The target is tRNA dimethylallyltransferase from Bdellovibrio.

Target sequence: MAKRHVIFVVGSTATGKSEWALKLAQEFNGVIVNCDSVQLYKKLDIGSAKPSKAEQALVPHYLLDYVNPPEEMTAGNYCRDFYAILEEIPADKPVFVVGGTGFYFMAIEKGMYPVIPVPVEIQAQVALELETEEGAIRLHAEMMKADPEYGAKIHLADRYRIGRAIELIRSQGKSVTQIQAEFESQRKPFPFPLLKIGPSWDREVLRERIGQRVEKMLAAGLIEEVQGLLDEGLASWAPISSVGYKETLEYLRGGISLSQLQEEITTNTHQLAKRQRTWFQRDKDIQWFDGASGFAEVRTVVEKFLKP

Starting binder: DDDVDLDALDDDTAFLHVLYQMAVEDQGIFASPEQKADARQVLRSFVEAGDKDPDLFNFFIAQALAR

Co-folded model of the target and the binder:
């Protein structure tokens, strides 16, 4: 049986990750799955740096340009959609998952902790007990008995974490340590062979590339795109708060000048790229290649990965 | 935008700030003021305690956003 190979192509904006993914998918007869949380949305084209229609025509693209306003996606929705579209893709086609949204990559690879509702009555009782020092001391002791390992880390003054731990103990009969252990024991490994790659850039070179991209976005009509969103009554639609869009909205409302708009998008894009780099650098499985000269090397790694 | 200077922080603490930002922002559904306040308390609690466990942090973020 053919095994599905999945390649994560990660990186921040302006790194060239999309160009790498497109070249690799073309050469290896693969498909692209978007893992950028803004490029999911219809109507957010220029400011999200969404692949052009011409680029989309070169290989199949999934989870791109498919969410209609005023809908909003979560990591859970994205994860569900990811596994659903894999059923539409032939198992022998490599899947290149391309983006910078680390939380979405984590959701599809590792899963997410379950949301654990606590009855309102238990929440209220725990809050009442924490209003007094005597109550806080009792709850801390209760937590220490039920969860000595976790309790040893938690100071008496940390009423927030004491309260949450007690809520779980009383409502679920389980300590924080037990819940984490159960989740880790039930966590399913990612079901496909997985390779993780990304382009690396010197910090100052990346800043320069970001500046050039912002100039191109403005020249391509970013302001007109955002005006169109306002004309459709989408000013309060949460994705419009994304970098590029929020600053342009402020410009259109008269809060900043055009030169301030360009500077703010550049600054905020650089800050976003720093956050994305901080996220990805902690994943030891990612192989980084020089953004300017590393494509031949990454191609060879991908070719080897795809061999039986 | 209330970005912390990540360059002024050690790597593990910087990651908690990033995890908070991406979990709260990348969910696509904006948290209520109360949920944001709870999630902020999670971040403050971990930073003050020097607790840098990203899995435990993410667990408490999920619980804060569920309220």
């Amino acid at each position: 049986m053919a095994k599905r190979h999945v390649i994560f192509v990660v990186g921040s904006t302006a790194t060239g990750k999309s160009e790498w993914a497109l070249k690799l998918a073309q050469e290896f007869n693969g498909v692209i799955v978007n893992c950028d949380s803004v490029q999911l949305y219809k109507k957010l084209d220029i400011g999200s740096a969404k692949p052009s229609k011409a680029e989309q025509a070169l290989v199949p693209h999934y989870l791109l340009d498919y969410v209609n306003p005023p809908e909003e996606m979560t990591a859970g929705n994205y994860c569900r959609d990811f596994y659903a579209i894999l059923e539409e893709i032939p198992a022998d086609k490599p899947v290149f998952v391309v983006g910078g949204t680390g939380f979405y990559f984590m959701a599809i690879e590792k899963g997410m902790y379950p949301v654990i509702p606590v009855p309102v009555e238990i929440q209220a009782q725990v809050a009442l007990e924490l209003e007094t020092e005597e109550g806080a001391i009792r709850l801390h002791a209760e937590m220490m008995k039920a969860d000595p390992e976790y309790g040893a880390k938690i100071h008496l003054a940390d009423r927030y974490r004491i309260g949450r731990a007690i809520e779980l103990i009383r409502s679920q009969g389980k300590s924080v340590t037990q819940i984490q252990a159960e989740f880790e024991s039930q966590r399913k490994p990612f079901p496909f062979p997985l390779l993780k790659i990304g382009p690396s850039w010197d910090r100052e070179v990346l800043r320069e590339r970001i500046g050039q991209r912002v100039e191109k976005m403005l020249a391509a009509g970013l302001i007109e795109e955002v005006q169109g969103l306002l004309d459709e009554g989408l000013a309060s639609w949460a994705p419009i708060s994304s970098v590029g869009y929020k600053e342009t909205l402020e410009y259109l409302r008269g809060g900043i000048s055009l030169s301030q708009l360009q500077e703010e998008i550049t600054t905020n894009t650089h800050q976003l790229a720093k956050r994305q780099r901080t996220w990805f650098q902690r994943d030891k499985d990612i192989q980084w290649f020089d953004g300017a000269s590393g494509f031949a090397e990454v191609r060879t790694v991908v070719e080897k990965f795809l061999k039986p | 935008d209330d970005d912390v200077d990540l360059d002024a922080l050690d790597d593990d603490t910087a990651f908690l700030h990033v995890l908070y930002q991406m979990a709260v922002e990348d969910q696509g559904i904006f948290a209520s003021p109360e949920q944001k306040a709870d999630a902020r308390q999670v971040l403050r609690s971990f930073v003050e305690a020097g607790d840098k466990d990203p899995d435990l942090f993410n667990f408490f973020i999920a619980q804060a956003l569920a309220r």

All structures and binding outcomes here are predictions from modeling, not measurements.

## Trial 1

What does Q41->E + D55->E do to the starting binder? Its Q41 rests on target Y160, while D55 lies against Y113, near the like-charged E184.

The ranking hardly moves, so the start remains the reference. Binder E41 still rests on Y160, and E55 hydrogen-bonds to Y113 without a clear computed benefit.

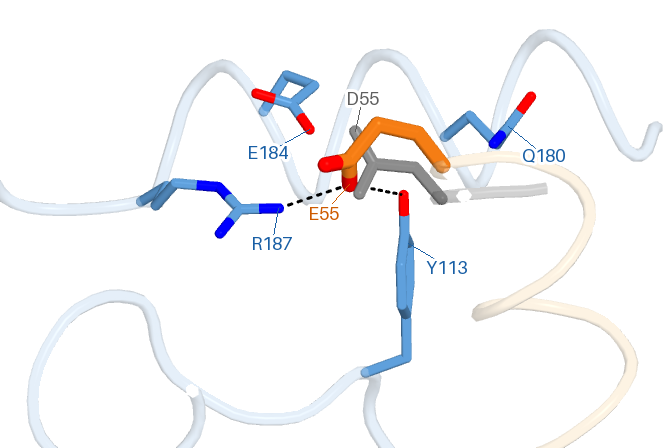
D55->E near target Y113 and E184, with the old side chain gray, the new one orange and target residues blue. The close-ups each come from a single predicted structure, whose polar contacts are dashed; the text counts only contacts that most of the models share.

## Trial 2

How does V42->A + N58->Y fare? Binder V42 contacts target Y160, and N58 only grazes F103, M106 and Y113.

This design ranks higher and becomes the reference. Binder A42 keeps the Y160 contact, while Y58 packs against target F103, M106, M112 and Y113. Covering this hydrophobic patch with a ring probably helps, though neither substitution is tested alone.

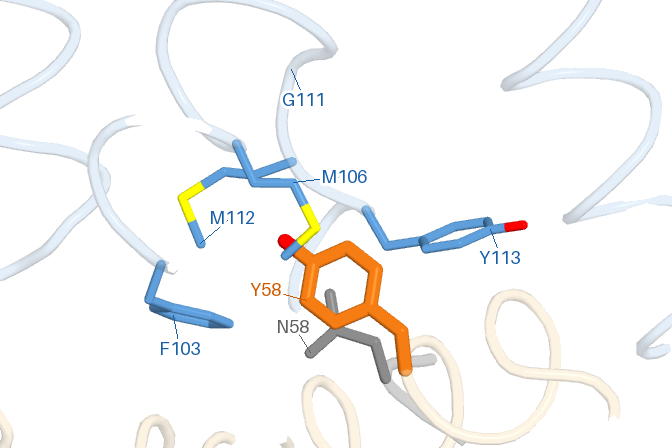
N58->Y beside target F103, M106, M112 and Y113.

## Trial 3

What follows from M22->E + Q41->R + L56->T? Binder M22 lies against target R275, Q276 and W279, Q41 against Y160, and L56 against Y150.

The trio comes out ahead in the prediction and is carried forward. Binder E22 contacts target F103 and W279, and R41 stays on Y160, close to the like-charged R164. T56 keeps Y150 and hydrogen-bonds to Q180, one possible source of the shared gain.

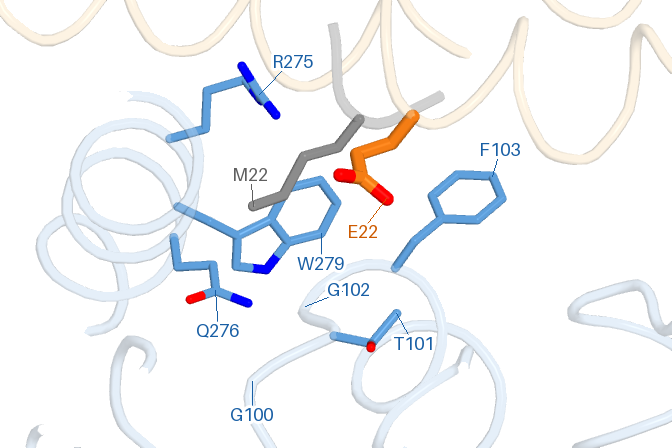
M22->E among target F103, R275, Q276 and W279.

## Trial 4

What about L6->M + R67->L? Binder L6 leans on target K274 and R275. R67 hydrogen-bonds to Q123, forms a salt bridge with E167 and lies against R164.

The pair is computed to be unfavorable and is dropped. Binder M6 finds no steady partner, and L67 contacts target F103 instead. Leucine cannot replace arginine's polar bonds, so anchoring may suffer at both ends of the binder.

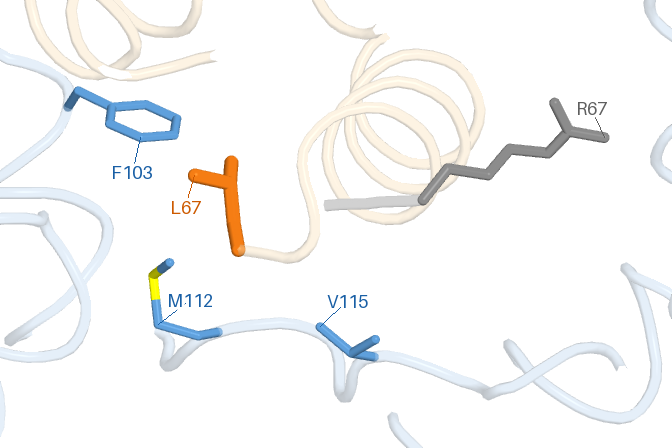
R67->L near target F103, M112 and V115, with the old binder laid onto the new pose.

## Trial 5

How does the binder respond to D38->Y + F59->D + Q63->M? Its D38 hydrogen-bonds to target Y160 and pairs with R164. F59 nestles among Y113, I116, L168 and I179, and Q63 bonds to the backbone of P114 and I116.

It ranks far lower, and the reference stands. Binder Y38 merely rests on Y160, M63 contacts R164, and D59 trades its hydrophobic cluster for a salt bridge with R164. That bridge seems poor compensation for the lost packing and hydrogen bonds.

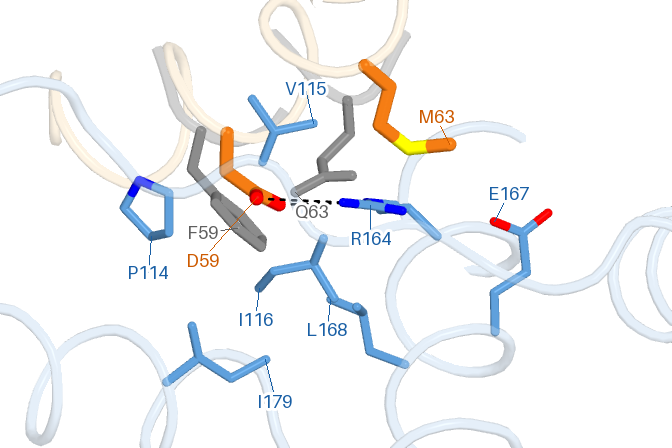
F59->D + Q63->M near target P114, I116, R164, L168 and I179.

## Trial 6

Where does D12->G + V18->L lead? Binder D12 forms a salt bridge with target R282, and V18 sits against R275, T278 and W279.

The variant is predicted to bind worse and is set aside. Binder L18 keeps the same partners, but G12 scarcely reaches R282. The missing charge pair is a plausible cause, as is glycine's tendency to loosen a helix.

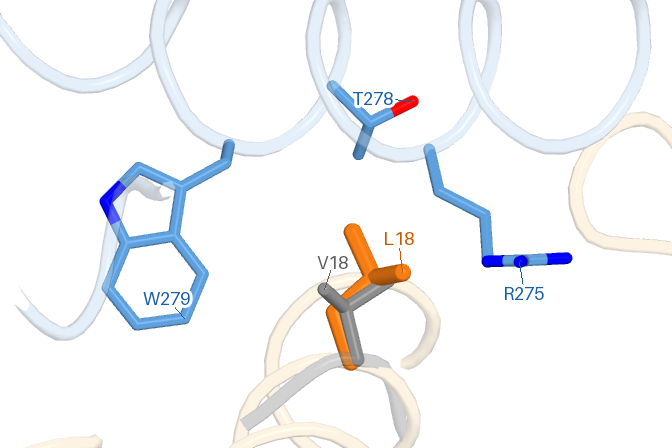
V18->L against target R275, T278 and W279.

## Trial 7

What comes of D26->V + A62->M? Binder D26 touches target T74, A75 and F103 and bonds to the A75 backbone, while A62 just brushes V115.

The result ranks higher, making it the new reference. Binder V26 packs against target F103 and Y104 and bonds backbone to backbone with A75, and M62 reaches M112. Binder E22 also gains hydrogen bonds to the G102 and F103 backbone. Less charge beside the aromatic rings and fuller hydrophobic packing may both contribute.

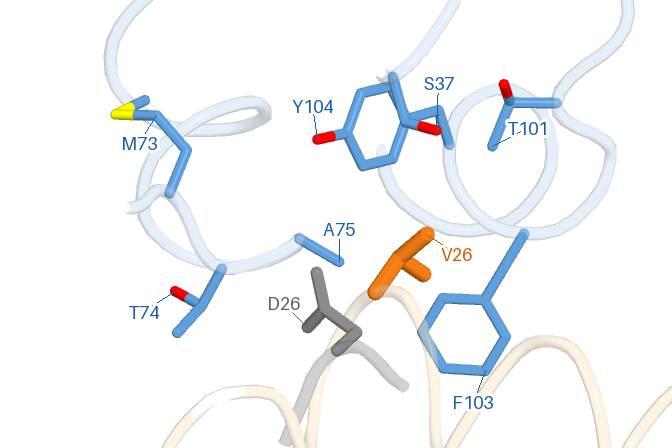
D26->V beside target A75, F103 and Y104.

## Trial 8

What is the effect of F15->Y + E22->M? Binder F15 lies on target W279 and R282, and E22 touches F103 and W279 while bonding to the G102 and F103 backbone.

The design comes out behind in the prediction and is not kept. Binder Y15 retains its partners, and M22 contacts target F103, Q276 and W279. Methionine cannot make glutamate's bonds to the backbone, which may explain the drop.

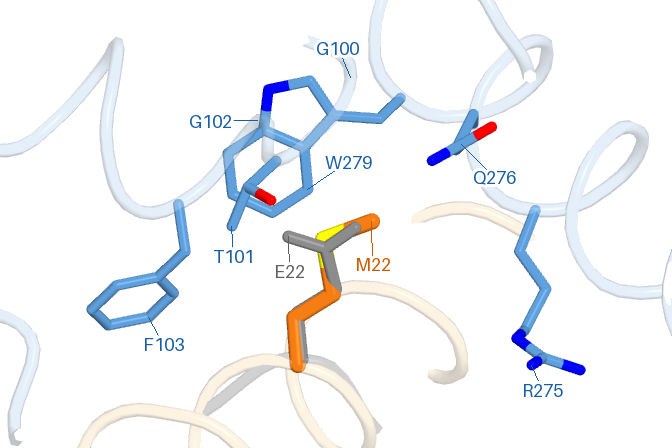
E22->M near target G102, F103, Q276 and W279.

## Trial 9

How does I29->P + Y58->F compare? Binder I29 touches target E72 and A238. Y58 covers F103, M106 and Y113 and hydrogen-bonds to the G111 backbone.

It ranks lower, leaving the reference in place. Binder F58 still covers the patch but lacks a hydroxyl for G111. P29 keeps only A238, and nearby binder V26 and Q27 lose bonds to target A75 and G76. Either the missing hydroxyl or a loop constrained by proline could be responsible.

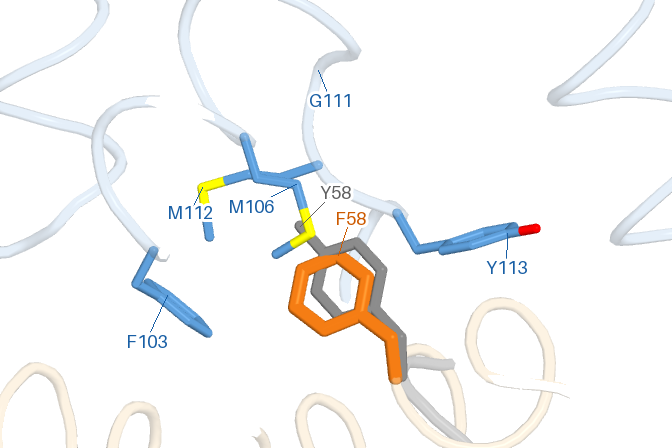
Y58->F beside target F103, M106, G111 and Y113.

## Trial 10

What happens with E25->F + I29->V + R41->D? Binder E25 pairs with target R275, I29 touches E72 and A238, and R41 rests on Y160 near R164.

The prediction is essentially level, and the reference stays. Binder F25 gives up the salt bridge and contacts target S242, V29 keeps E72, and D41 stays on Y160. These positions seem tolerant, although gains and losses could be canceling.

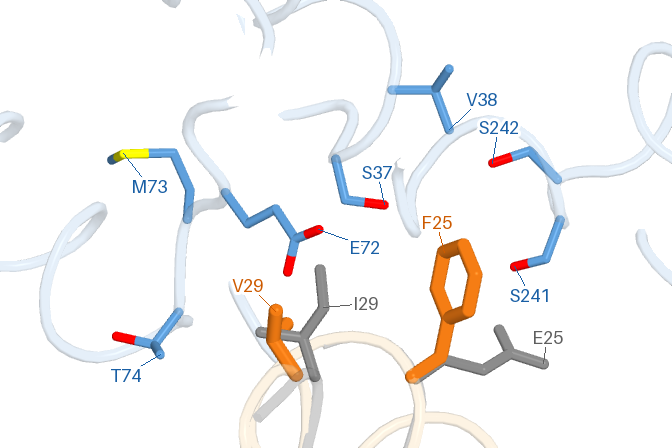
I29->V + E25->F near target E72 and S242.

## Trial 11

Does F15->M + D55->E shift the ranking? Binder F15 lies on target W279 and R282, while D55 now only skims Y113 and Q180.

The pair ranks lower and is discarded. Binder M15 keeps both partners, and E55 bonds to target Y113 and R187 but sits near the like-charged E184. Since D55->E was part of a neutral pair earlier, suspicion falls on losing the flat ring at binder position 15.

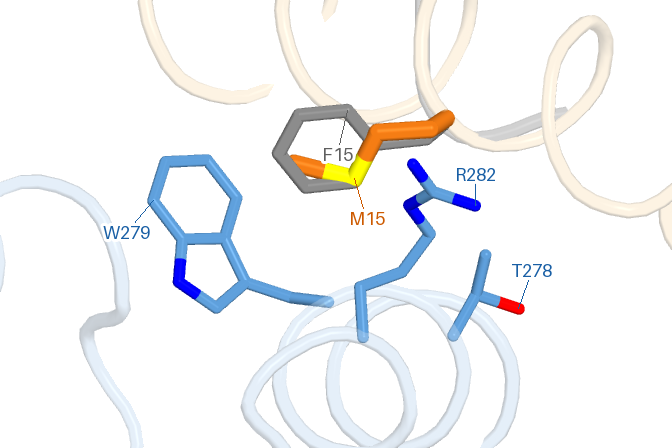
F15->M beside target W279 and R282.

## Trial 12

What does D38->L + M62->R bring? Binder D38 hydrogen-bonds to target Y160 and pairs with R164, and M62 rests on M112.

Predicted binding is much worse, so the reference holds. Binder L38 retains only a backbone bond to Y160, while R62 keeps M112 and bonds to the Y113 backbone. Both replacements of D38 accompany large drops, suggesting its carboxylate matters, though arginine may also suit the hydrophobic patch poorly.

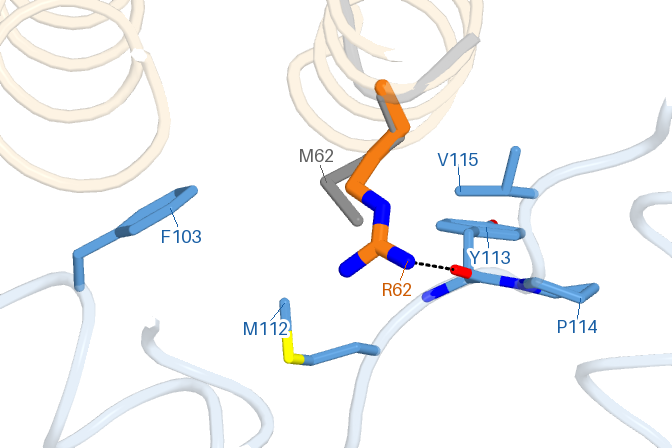
M62->R near target M112 and Y113.

## Trial 13

How does the model treat L6->D + F60->W? Binder L6 leans on target K274 and R275, and F60 fits against R161, R164 and V176.

The combination is computed to be strongly unfavorable and is dropped. Binder D6 hardly reaches K274, and neighboring D7 loses its salt bridge there. W60 bonds to target Y150 and contacts R164, A165, L168 and V176, but no longer R161. The bulkier ring may shift the fit, compounding the loss of L6's packing.

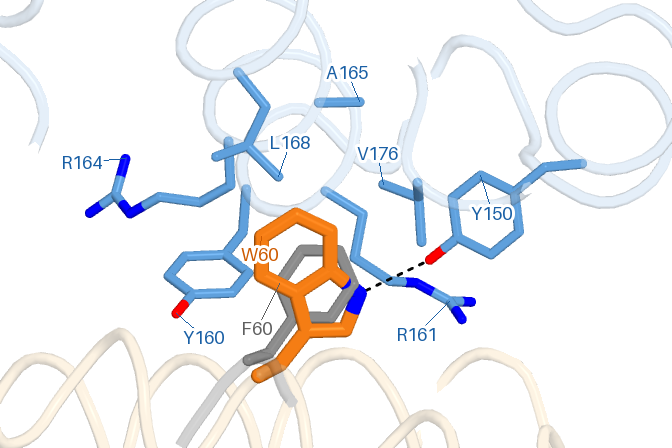
F60->W among target Y150, R161, R164, L168 and V176.

## Trial 14

What results from F15->Y + E25->K + V26->H? Binder F15 lies on target W279 and R282, E25 pairs with R275, and V26 contacts F103, Y104 and the A75 backbone.

The design ranks about even with the reference, which is retained. Binder Y15 and H26 preserve those contacts, with H26 adding target T101, while K25 has no lasting partner. The E25 salt bridge again looks dispensable, and Y15's acceptability here points toward E22->M as the liability in trial 8.

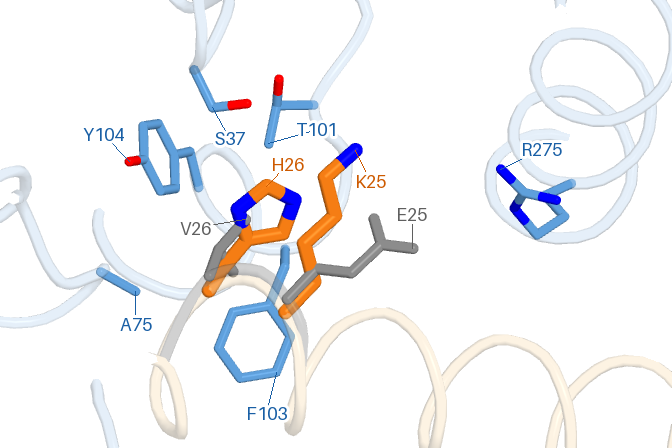
V26->H + E25->K near target A75, F103, Y104 and R275.

## Trial 15

What changes with F15->L + D51->E? Binder F15 lies on target W279 and R282, and D51 packs against R161 and forms a salt bridge with it.

The variant comes out behind in the prediction and is not adopted. Binder L15 loses W279, and E51 keeps the bridge without the packing. As with methionine, leucine may be a poor stand-in for an aromatic ring at position 15.

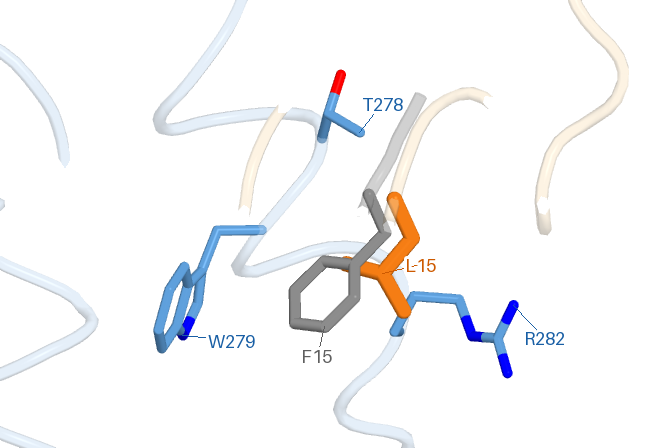
F15->L beside target W279 and R282.

## What the target wants

The best design, from trial 7, ranks far higher than the start and has a confidently predicted interface. It carries M22->E + D26->V + Q41->R + V42->A + L56->T + N58->Y + A62->M.

Final binder: DDDVDLDALDDDTAFLHVLYQEAVEVQGIFASPEQKADARRALRSFVEAGDKDPDTFYFFIMQALAR

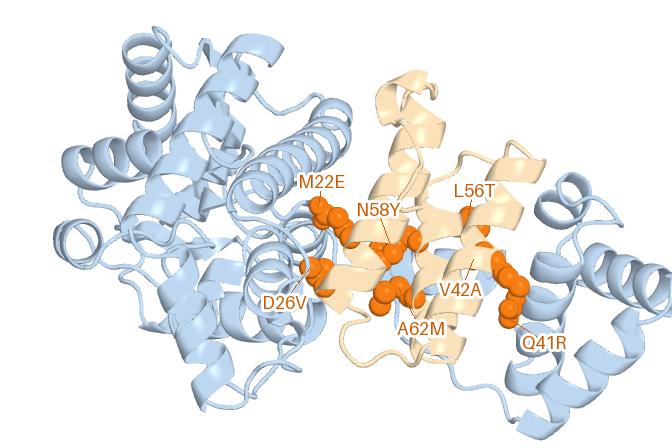
The final complex, with the target pale blue, the binder pale orange and side chains that differ from the start as orange spheres.

Because substitutions always came in groups, each preference is an inference. The predictions favor an aromatic ring at binder position 15 against target W279, and uncharged packing from binder V26, Y58 and M62 around target F103, Y104, M106 and M112. They also favor phenylalanine at binder 59, by target I116 and L168, and at 60, by R161 and V176, along with leucine at 6 against K274 and R275.

Around this packing, the favored polar links join binder D12 to target R282, D38 to Y160 and R164, and R67 to Q123 and E167. Binder E22, Y58 and Q63 bond to exposed target backbone, while binder positions 25 and 41 appear flexible about charge.

The predictions discourage stripping away those links, placing charge at binder 59 or 62, enlarging F60 or putting proline at 29. A new contact rarely seems to repay the loss of a well-fitted one.